The target is a plasmid stabilization system protein from Alteromonadaceae.

Target sequence: MPVYRLTNAADEDLEKIIRYGIRHFGESSAIEFYEGLLSVLNAITNSPDQYPFAFTAHEKFQKAVYESYAVFFVQKPEYIEITRVLRKENYNQLLD

Starting nanobody, numbered sequentially along the chain: EVQLVESGGGLVQAGGSLRLSCVASGITYDLHGMAWYRQPPGNERDWVATILGGVPLYADSVKGRFTVSRDNAKNTLYLQMNSLEPEDTATYYCWDMGSKIWGQGTLVTVSS

Folding the sequences together gives this model.
């Protein structure tokens, strides 16, 4: 199974999402959500080419949707880099 | 293949402390969700603590006494157990959320 790694920004995104989930939906829901997210990360590493591309002025990204969030990633030579995990409403400034 | 190996268990007097370690090998992804469970003699496995990225969560029975932490460079999960009580006697297991693999367990016995 290929390796994936999170950037510091993606780690911070995940921490905010988990703390929000705990506060608003409780610990059990937050744990369940995180388990589903890890399953998506594994699915990305297994078949990364199936995911749609997105584009900024200087970078090409791919996107996988999980619940109300989008997982953004870039394929590197030896691993998948998870760059951001953002709510659908909040990622318009990333994509233009 | 992912393998998890716990260590650090043993016999300790009530009020004492132990630190458990869980070393992961065969990992092909960053470890982000891991947990500790325990199985008291003759009972089912109970949840103790989970760490989600950098966010720790604890069962009510261990809050304030146990601390879960992770060293990603060593692929190691820790459980610091303080103010141990006889009711904490159990086999402690670590669990990796990504692989859904369990460790073999380490026995903790707390004597009065």
């Amino acid at each position: 199974m290929p390796v994936y790694r999170l950037t510091n920004a993606a780690d911070e995104d995940l921490e905010k999402i988990i703390r929000y989930g705990i506060r608003h939906f409780g610990e059990s829901s937050a744990i369940e959500f995180y388990e589903g997210l890890l399953s998506v990360l594994n699915a990305i590493t297994n078949s990364p080419d199936q995911y749609p591309f997105a584009f900024t002025a200087h970078e090409k990204f791919q996107k996988a949707v999980y619940e109300s969030y989008a997982v953004f990633f870039v394929q590197k030579p030896e691993y998948i880099e998870i760059t951001r995990v953002l709510r659908k409403e909040n990622y318009n400034q990333l994509l233009d | 293949e992912v393998q998890l190996v716990e260590s650090g268990g043993g016999l300790v007097q009530a009020g004492g402390s132990l630190r458990l370690s869980c070393v992961a090998s065969g990992i092909t992804y960053d470890l982000h969700g891991m947990a500790w469970y325990r199985q008291p003699p003759g009972n089912e496995r109970d949840w103790v603590a989970t760490i989600l990225g950098g966010v720790p969560l604890y069962a009510d029975s261990v809050k304030g006494r146990f601390t879960v932490s992770r060293d990603n460079a060593k692929n190691t999960l820790y459980l610091q157990m303080n103010s141990l009580e006889p009711e904490d006697t159990a086999t402690y297991y670590c669990w990796d959320m990504g692989s859904k693999i369990w460790g073999q367990g380490t026995l903790v016995t707390v004597s009065s």

All structures and binding changes described here are computational predictions, not experimental observations.

## Round 1

What do L57Y and Y58F, both in the binder's CDR2 loop, do to the starting design?

Prediction: They are expected to reduce affinity, so the starting design remains the current lead. Binder Leu57 rests against target Ile22, Glu27 and Ile31, whereas tyrosine misses Ile31, perhaps because a flat ring fits less well. Binder position 58 loses a faint contact with target Glu27, and hydrogen bonds rearrange elsewhere.

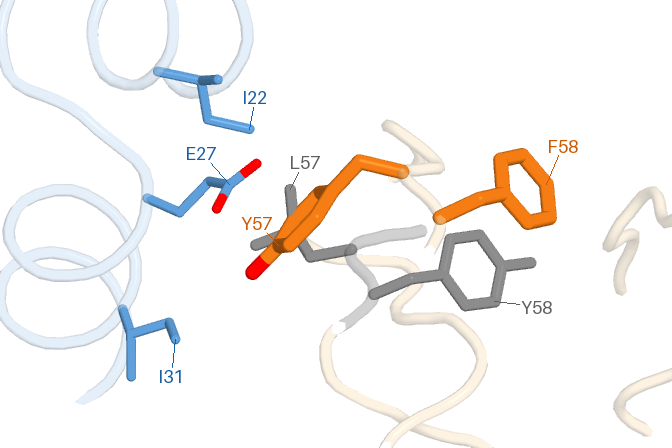
L57Y and Y58F with target Ile22, Glu27 and Ile31, showing old side chains in gray, new ones in orange and target residues in blue. These views use one predicted model apiece and draw its polar contacts as dashes; the discussion ignores those that don't recur across predictions.

## Round 2

How does Y29L in CDR1 fare alongside G53P and Y58F in CDR2?

Prediction: The trio is expected to enhance affinity and is carried forward. Binder Gly53 made a backbone hydrogen bond to target Tyr34; proline instead nestles against target Leu14, Ile18 and Tyr34. Covering this hydrophobic patch plausibly outweighs the contacts that binder positions 29 and 58 lose with target Tyr4 and Glu27, though no mutation is tested alone.

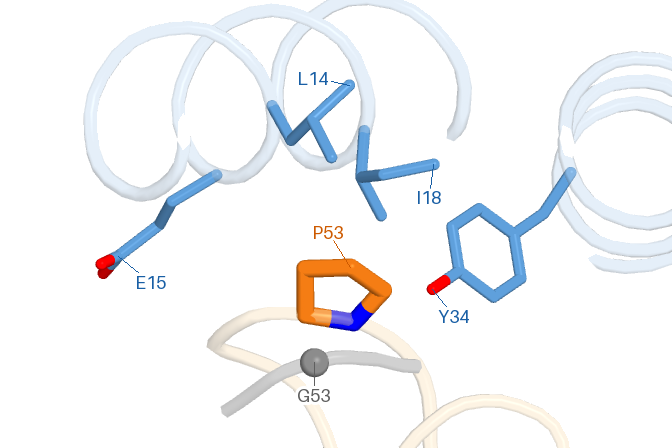
G53P with target Leu14, Glu15, Ile18 and Tyr34.

## Round 3

What follows from P56T and the reversion F58Y in CDR2?

Prediction: Together they are expected to enhance affinity, and both enter the current lead. Neither position holds a lasting contact with the target before or after, so the contacts leave this gain unexplained.

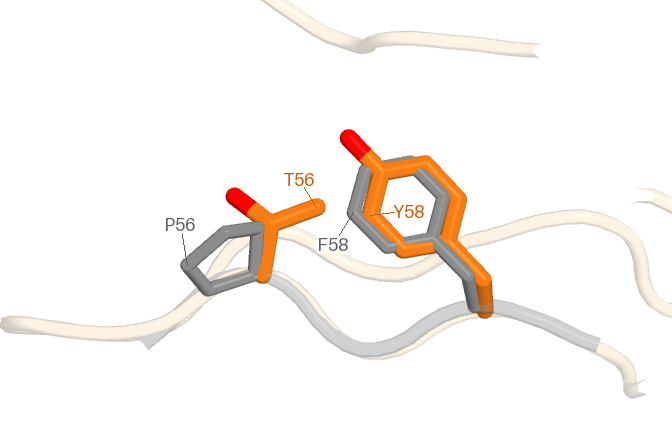
F58Y and P56T, with no target residue near enough to draw.

## Round 4

What happens with T28Y in CDR1 and L52I in CDR2?

Prediction: The pair is expected to reduce affinity sharply and is dropped. Binder Tyr28 lies against target Met1 and Pro2, where threonine only grazed Val3 and Tyr4. Binder Ile52 keeps leucine's partners, target Ile18 and Tyr34. Branching nearer the backbone might crowd the loop, but the contacts show no clear cause.

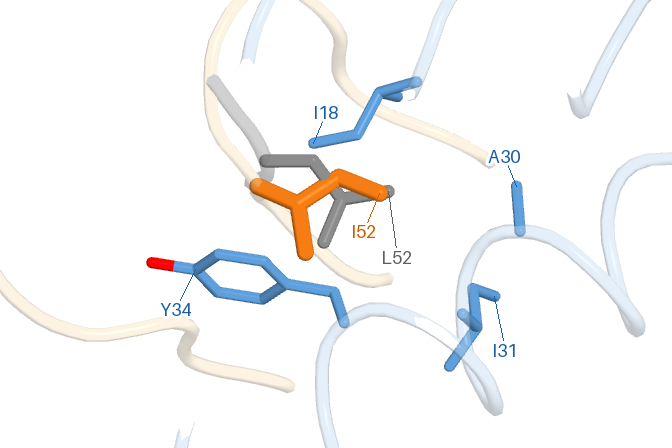
L52I with target Ile18, Ala30, Ile31 and Tyr34.

## Round 5

How does the binder respond to G33W, L57R and W95Y, one in each CDR?

Prediction: These are expected to reduce affinity greatly, and the current lead stands. No reliable bound arrangement emerges. Tryptophan may not fit where binder Gly33 skimmed target Tyr34 and Leu38, and binder Arg57 would bring charge beside target Ile22 and Ile31. Binder Trp95 had only brushed target Glu35.

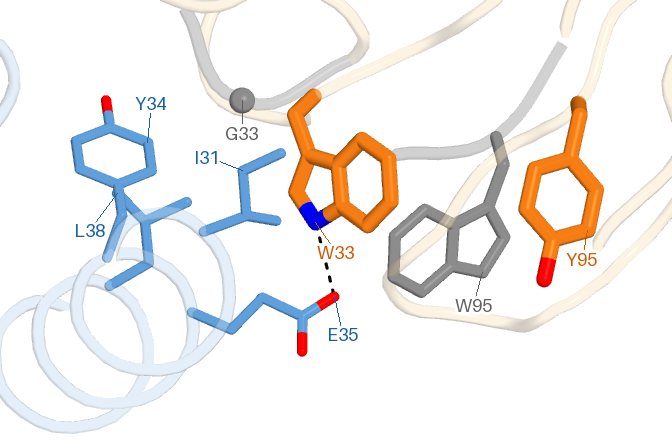
G33W and W95Y with target Ile31, Tyr34, Glu35 and Leu38.

## Round 6

What is the effect of Y58F in CDR2 with G98F in CDR3?

Prediction: This combination is expected to enhance affinity and becomes the current lead. Binder Gly98 offered a backbone hydrogen bond to target Asn42; phenylalanine spreads across target Val3, Tyr4, Leu38, Leu41 and Asn42. Burying this largely nonpolar surface is the likeliest explanation, since binder position 58 stays off the target, although its contribution cannot be excluded.

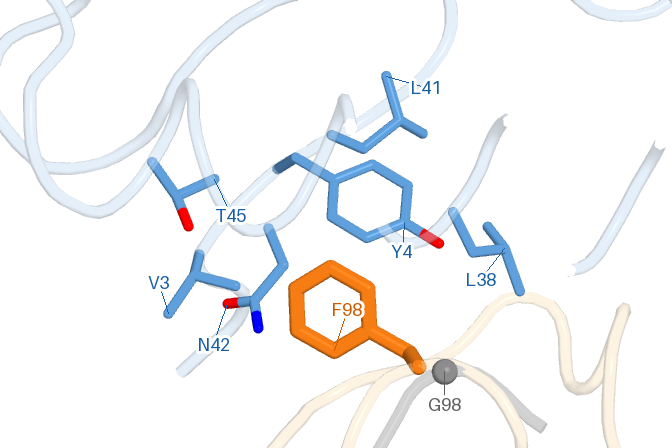
G98F with target Val3, Tyr4, Leu38, Leu41, Asn42 and Thr45.

## Round 7

What comes of D30L in CDR1 plus G54F and L57R in CDR2?

Prediction: The set is expected to reduce affinity severely and is discarded. The binder cannot be placed with confidence. Its Arg57 again replaces a hydrophobic contact, and phenylalanine may crowd the spot where its Gly54 grazed target Glu15. Binder Asp30 had no stable contact to lose.

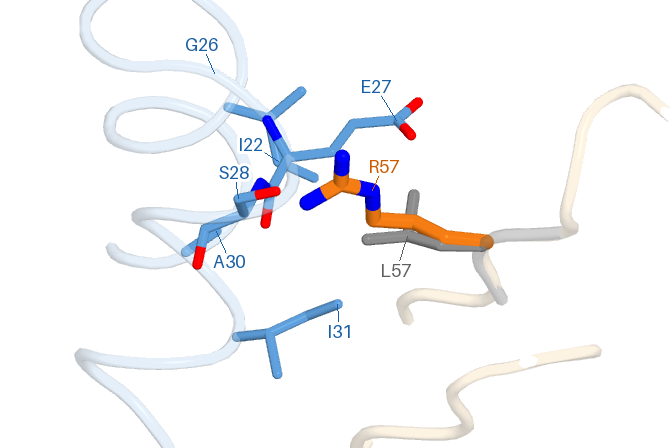
L57R, overlaid on the earlier design's pose, with target Ile22, Glu27 and Ile31.

## Round 8

What if P53V removes a proline from CDR2 while F98P adds one to CDR3?

Prediction: The exchange is expected to reduce affinity markedly, so neither mutation is kept. Binder Val53 gains a backbone hydrogen bond to target Tyr34 but gives up Leu14 and Ile18, while binder Pro98 holds none of phenylalanine's contacts. Uncovering two hydrophobic patches probably costs more than the new contacts repay.

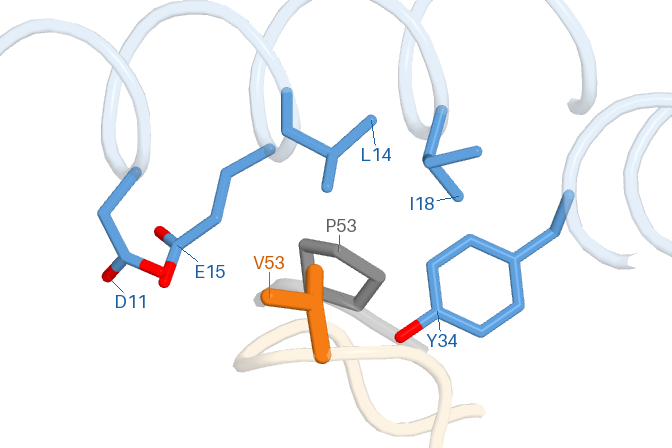
P53V with target Asp11, Leu14, Glu15, Ile18 and Tyr34.

## Round 9

How do D30T in CDR1 and V55Y in CDR2 compare with the current lead?

Prediction: They are expected to reduce affinity and are set aside. Binder position 30 stays off the target. Binder Tyr55 presses on target Ile18, Arg19 and Ile22, where valine only skimmed the isoleucines, but binder Phe98 loses target Leu38. Extra bulk on one side of the interface may disturb the other.

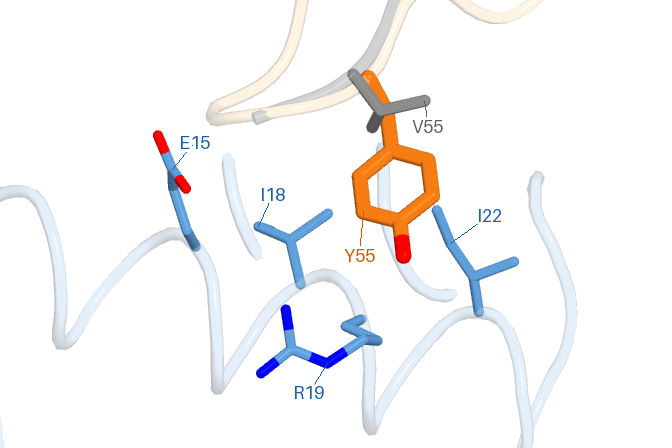
V55Y with target Glu15, Ile18, Arg19 and Ile22.

## Round 10

What results from D30G, L52M and F98L, spread over the three CDRs?

Prediction: This set is expected to reduce affinity, leaving the current lead in place. Binder Gly30 makes no lasting contact, and binder Met52 adds target Ile31. Binder Leu98, however, no longer reaches target Val3 or Leu41, suggesting that it covers the patch less fully than an aromatic ring. The salt bridge from binder Lys100 to target Glu35 also disappears.

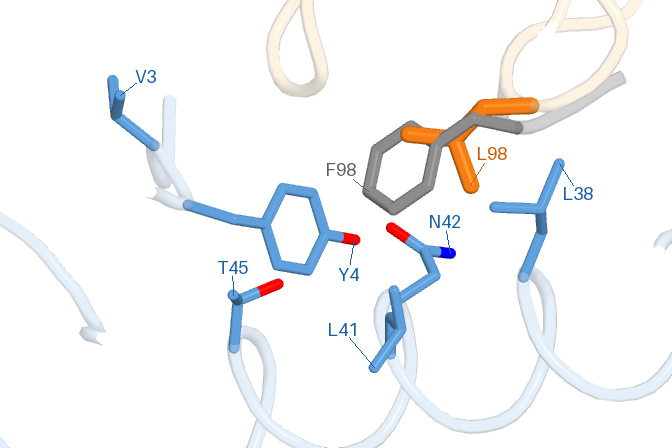
F98L with target Val3, Tyr4, Leu38, Leu41 and Asn42.

## Round 11

How does F98P in CDR3 behave when paired with G54S in CDR2?

Prediction: The two are expected to reduce affinity steeply and are not adopted. Binder Ser54 meets target Glu15 more firmly than glycine did, but binder Pro98 retains only target Leu38. The binder shifts, its Trp47 and Thr50 leaving target Ile31 and its His32 leaving target Tyr34. This suggests that the phenylalanine helps anchor the whole arrangement.

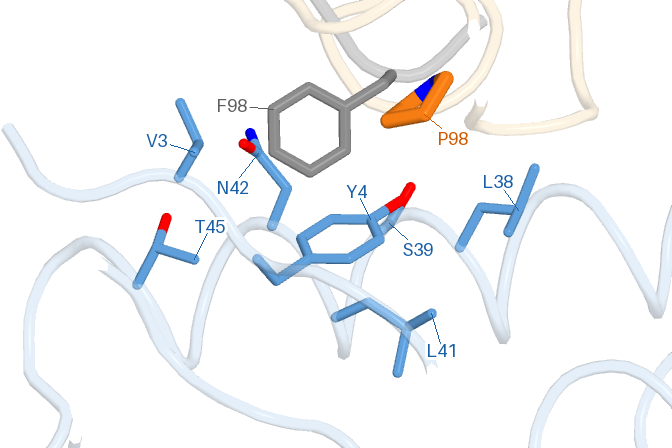
F98P with target Val3, Tyr4, Leu38, Leu41 and Asn42.

## Round 12

What do H32N in CDR1 and L57F in CDR2 bring?

Prediction: They are expected to reduce affinity greatly, and the current lead is retained. Binder Asn32 still meets target Tyr34, and binder Phe57 still meets target Ile22, Glu27 and Ile31. The binder's framework Trp47 loses target Ile31, possibly displaced by the new ring, but such modest changes hardly explain so large a drop.

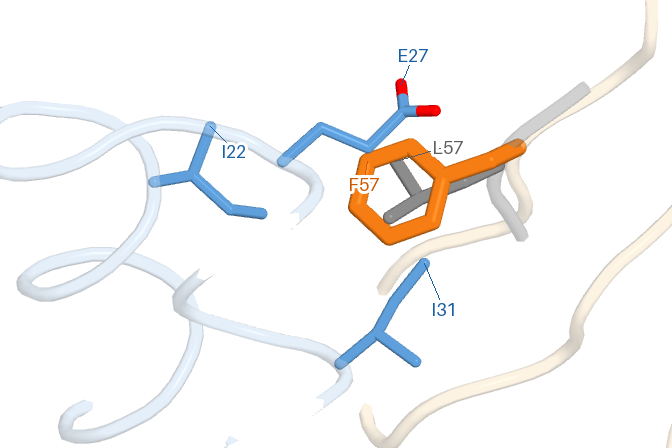
L57F with target Ile22, Glu27 and Ile31.

## Round 13

Where do T28R in CDR1 and P53L in CDR2 take the design?

Prediction: These mutations are expected to reduce affinity sharply and are dropped. Binder Arg28 loses faint contacts with target Met1 and Pro2. Binder Leu53 keeps target Leu14, Ile18 and Tyr34 but not Glu15, and binder Met97 parts from target Glu35. Proline's compact, rigid shape may therefore matter beyond its hydrophobicity.

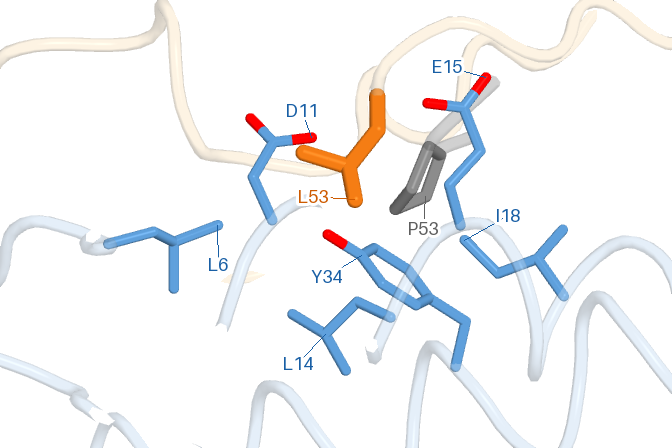
P53L with target Leu14, Glu15, Ile18 and Tyr34.

## Round 14

What happens when D30M and G33L in CDR1 join M97K in CDR3?

Prediction: The combination is expected to reduce affinity and is not kept. Binder Lys97 forms a salt bridge with target Glu35 but abandons methionine's packing against Tyr34 and Leu38. Binder Leu33 now leans on target Tyr34 and Glu35, and binder Met30 brushes target Asp11 and Tyr34. Binder His32, Trp47 and Leu57 all lose packing, which the added contacts apparently cannot offset.

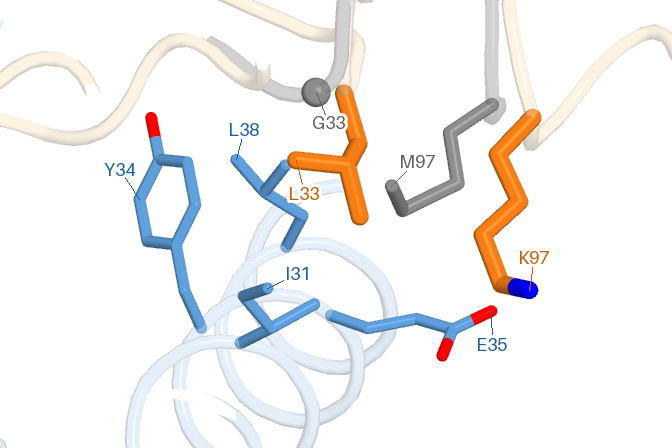
M97K and G33L, with the old binder overlaid on the new pose, beside target Ile31, Tyr34, Glu35 and Leu38.

## Round 15

How does T28Y in CDR1 fare with T50V in CDR2?

Prediction: Affinity is expected to stay about the same, so the current lead stands. Binder Tyr28 lies against target Met1 and Pro2, hydrogen bonding to the Met1 backbone, and binder Val50 keeps target Ile31. Binder Lys100 trades its salt bridge with target Glu35 for a hydrogen bond to Ser39. Tolerance of T28Y here points toward L52I as the trouble in round 4, though the backgrounds differ.

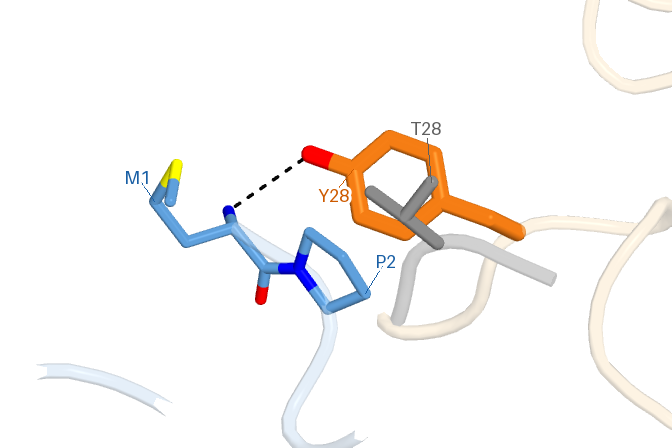
T28Y with target Met1 and Pro2.

## Round 16

What do two charged residues in CDR2, from P53E and L57K, do?

Prediction: They are expected to reduce affinity severely and are discarded. No dependable complex is modelled, so the new contacts are unknown. Both charges would face hydrophobic patches, and binder Glu53 might also be repelled by target Asp11 and Glu15.

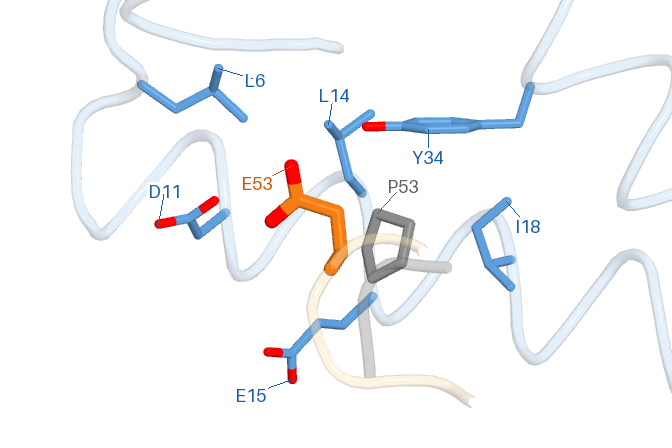
P53E, overlaid on the earlier design's pose, with target Asp11, Leu14, Glu15, Ile18 and Tyr34.

## Round 17

What follows from T28S and D30G in CDR1 with P53S in CDR2?

Prediction: The trio is expected to reduce affinity markedly and is set aside. Binder positions 28 and 30 have little or no contact either way. Binder Ser53 hydrogen bonds to target Tyr34 but surrenders proline's packing. The binder shifts and loses contacts elsewhere, suggesting that polar bonds are a poor substitute at this site.

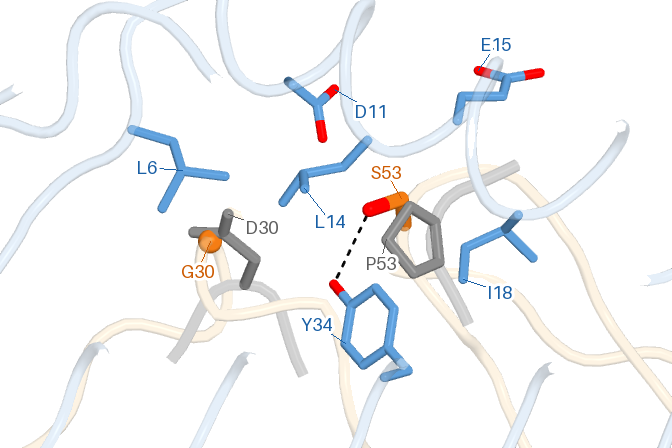
P53S and D30G with target Leu14, Glu15, Ile18 and Tyr34.

## Round 18

How does the binder take G33I in CDR1 with V55P and L57V in CDR2?

Prediction: These are expected to reduce affinity greatly, and none is carried forward. The binder's placement is uncertain, so any reason is tentative. Its Ile33 may crowd target Tyr34 and Leu38, its Pro55 may distort the loop, and its Val57 may be too short to span target Ile22, Glu27 and Ile31.

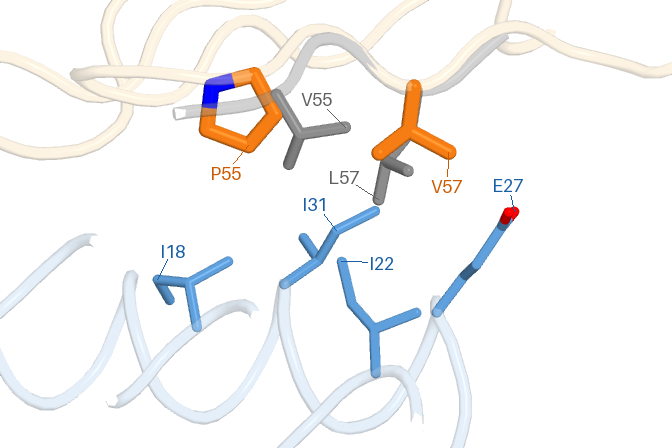
L57V and V55P, overlaid on the earlier design's pose, with target Ile18, Ile22, Glu27 and Ile31.

## Round 19

What is the effect of I27V and T28V, neighbours in CDR1?

Prediction: They are expected to leave affinity essentially unchanged and are not adopted. Binder Val27 newly grazes target Met1, Pro2 and Val3, while binder Val28 keeps only a light touch on target Pro2. Such glancing contacts probably bury too little surface to matter.

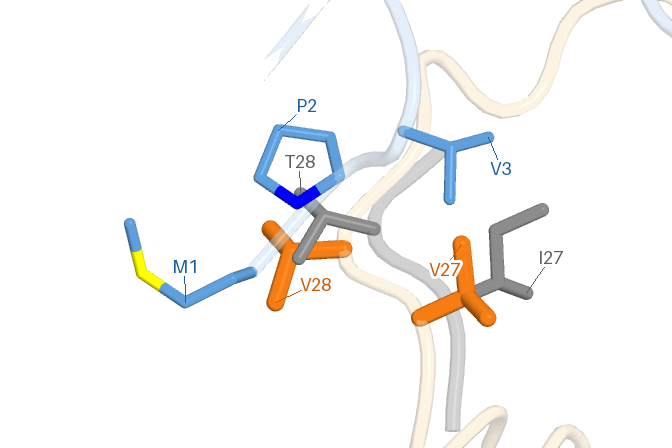
T28V and I27V with target Met1, Pro2 and Val3.

## What this target wants

The best design overall comes from round 6. It carries Y29L, G53P, P56T, Y58F and G98F, which together are expected to enhance affinity greatly over the start.

Final sequence: EVQLVESGGGLVQAGGSLRLSCVASGITLDLHGMAWYRQPPGNERDWVATILPGVTLFADSVKGRFTVSRDNAKNTLYLQMNSLEPEDTATYYCWDMFSKIWGQGTLVTVSS

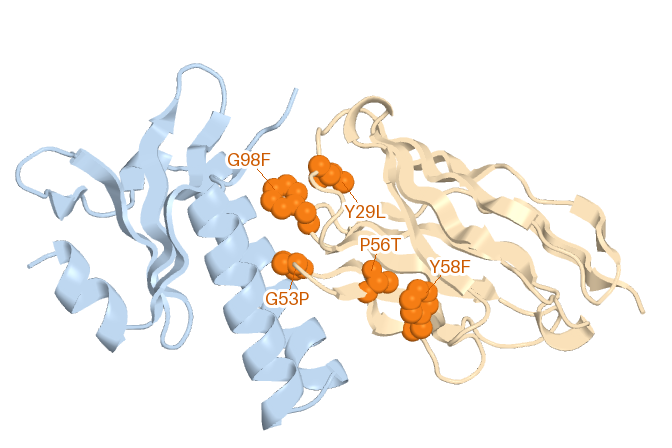
The whole final complex, with the target in pale blue, the binder in pale orange and side chains that differ from the start as orange spheres.

The predictions favor closely fitted hydrophobic side chains along the target's helices, although mutations always came in groups and individual roles are inferred. In CDR2, they favor a compact proline at 53 against target Leu14, Glu15, Ile18 and Tyr34, leucine at 52 against target Ile18 and Tyr34, and leucine at 57 across target Ile22, Glu27 and Ile31. In CDR3, they favor an aromatic Phe98 reaching from target Val3 and Tyr4 to Leu38, Leu41 and Asn42, with nonpolar Met97 beside it. Binder His32 on target Tyr34, binder Trp47 and Thr50 on target Ile31, and an apparently replaceable salt bridge from binder Lys100 to target Glu35 complete the interface.

The predictions disfavor designs that put charge at binder positions 53, 57 or 97, add bulk at Gly33, shrink Phe98, or trade packing for polar bonds. Even hydrophobic replacements at 52, 53 and 57 accompany weaker predicted binding, and extra contact with the target's first two residues shows no predicted benefit.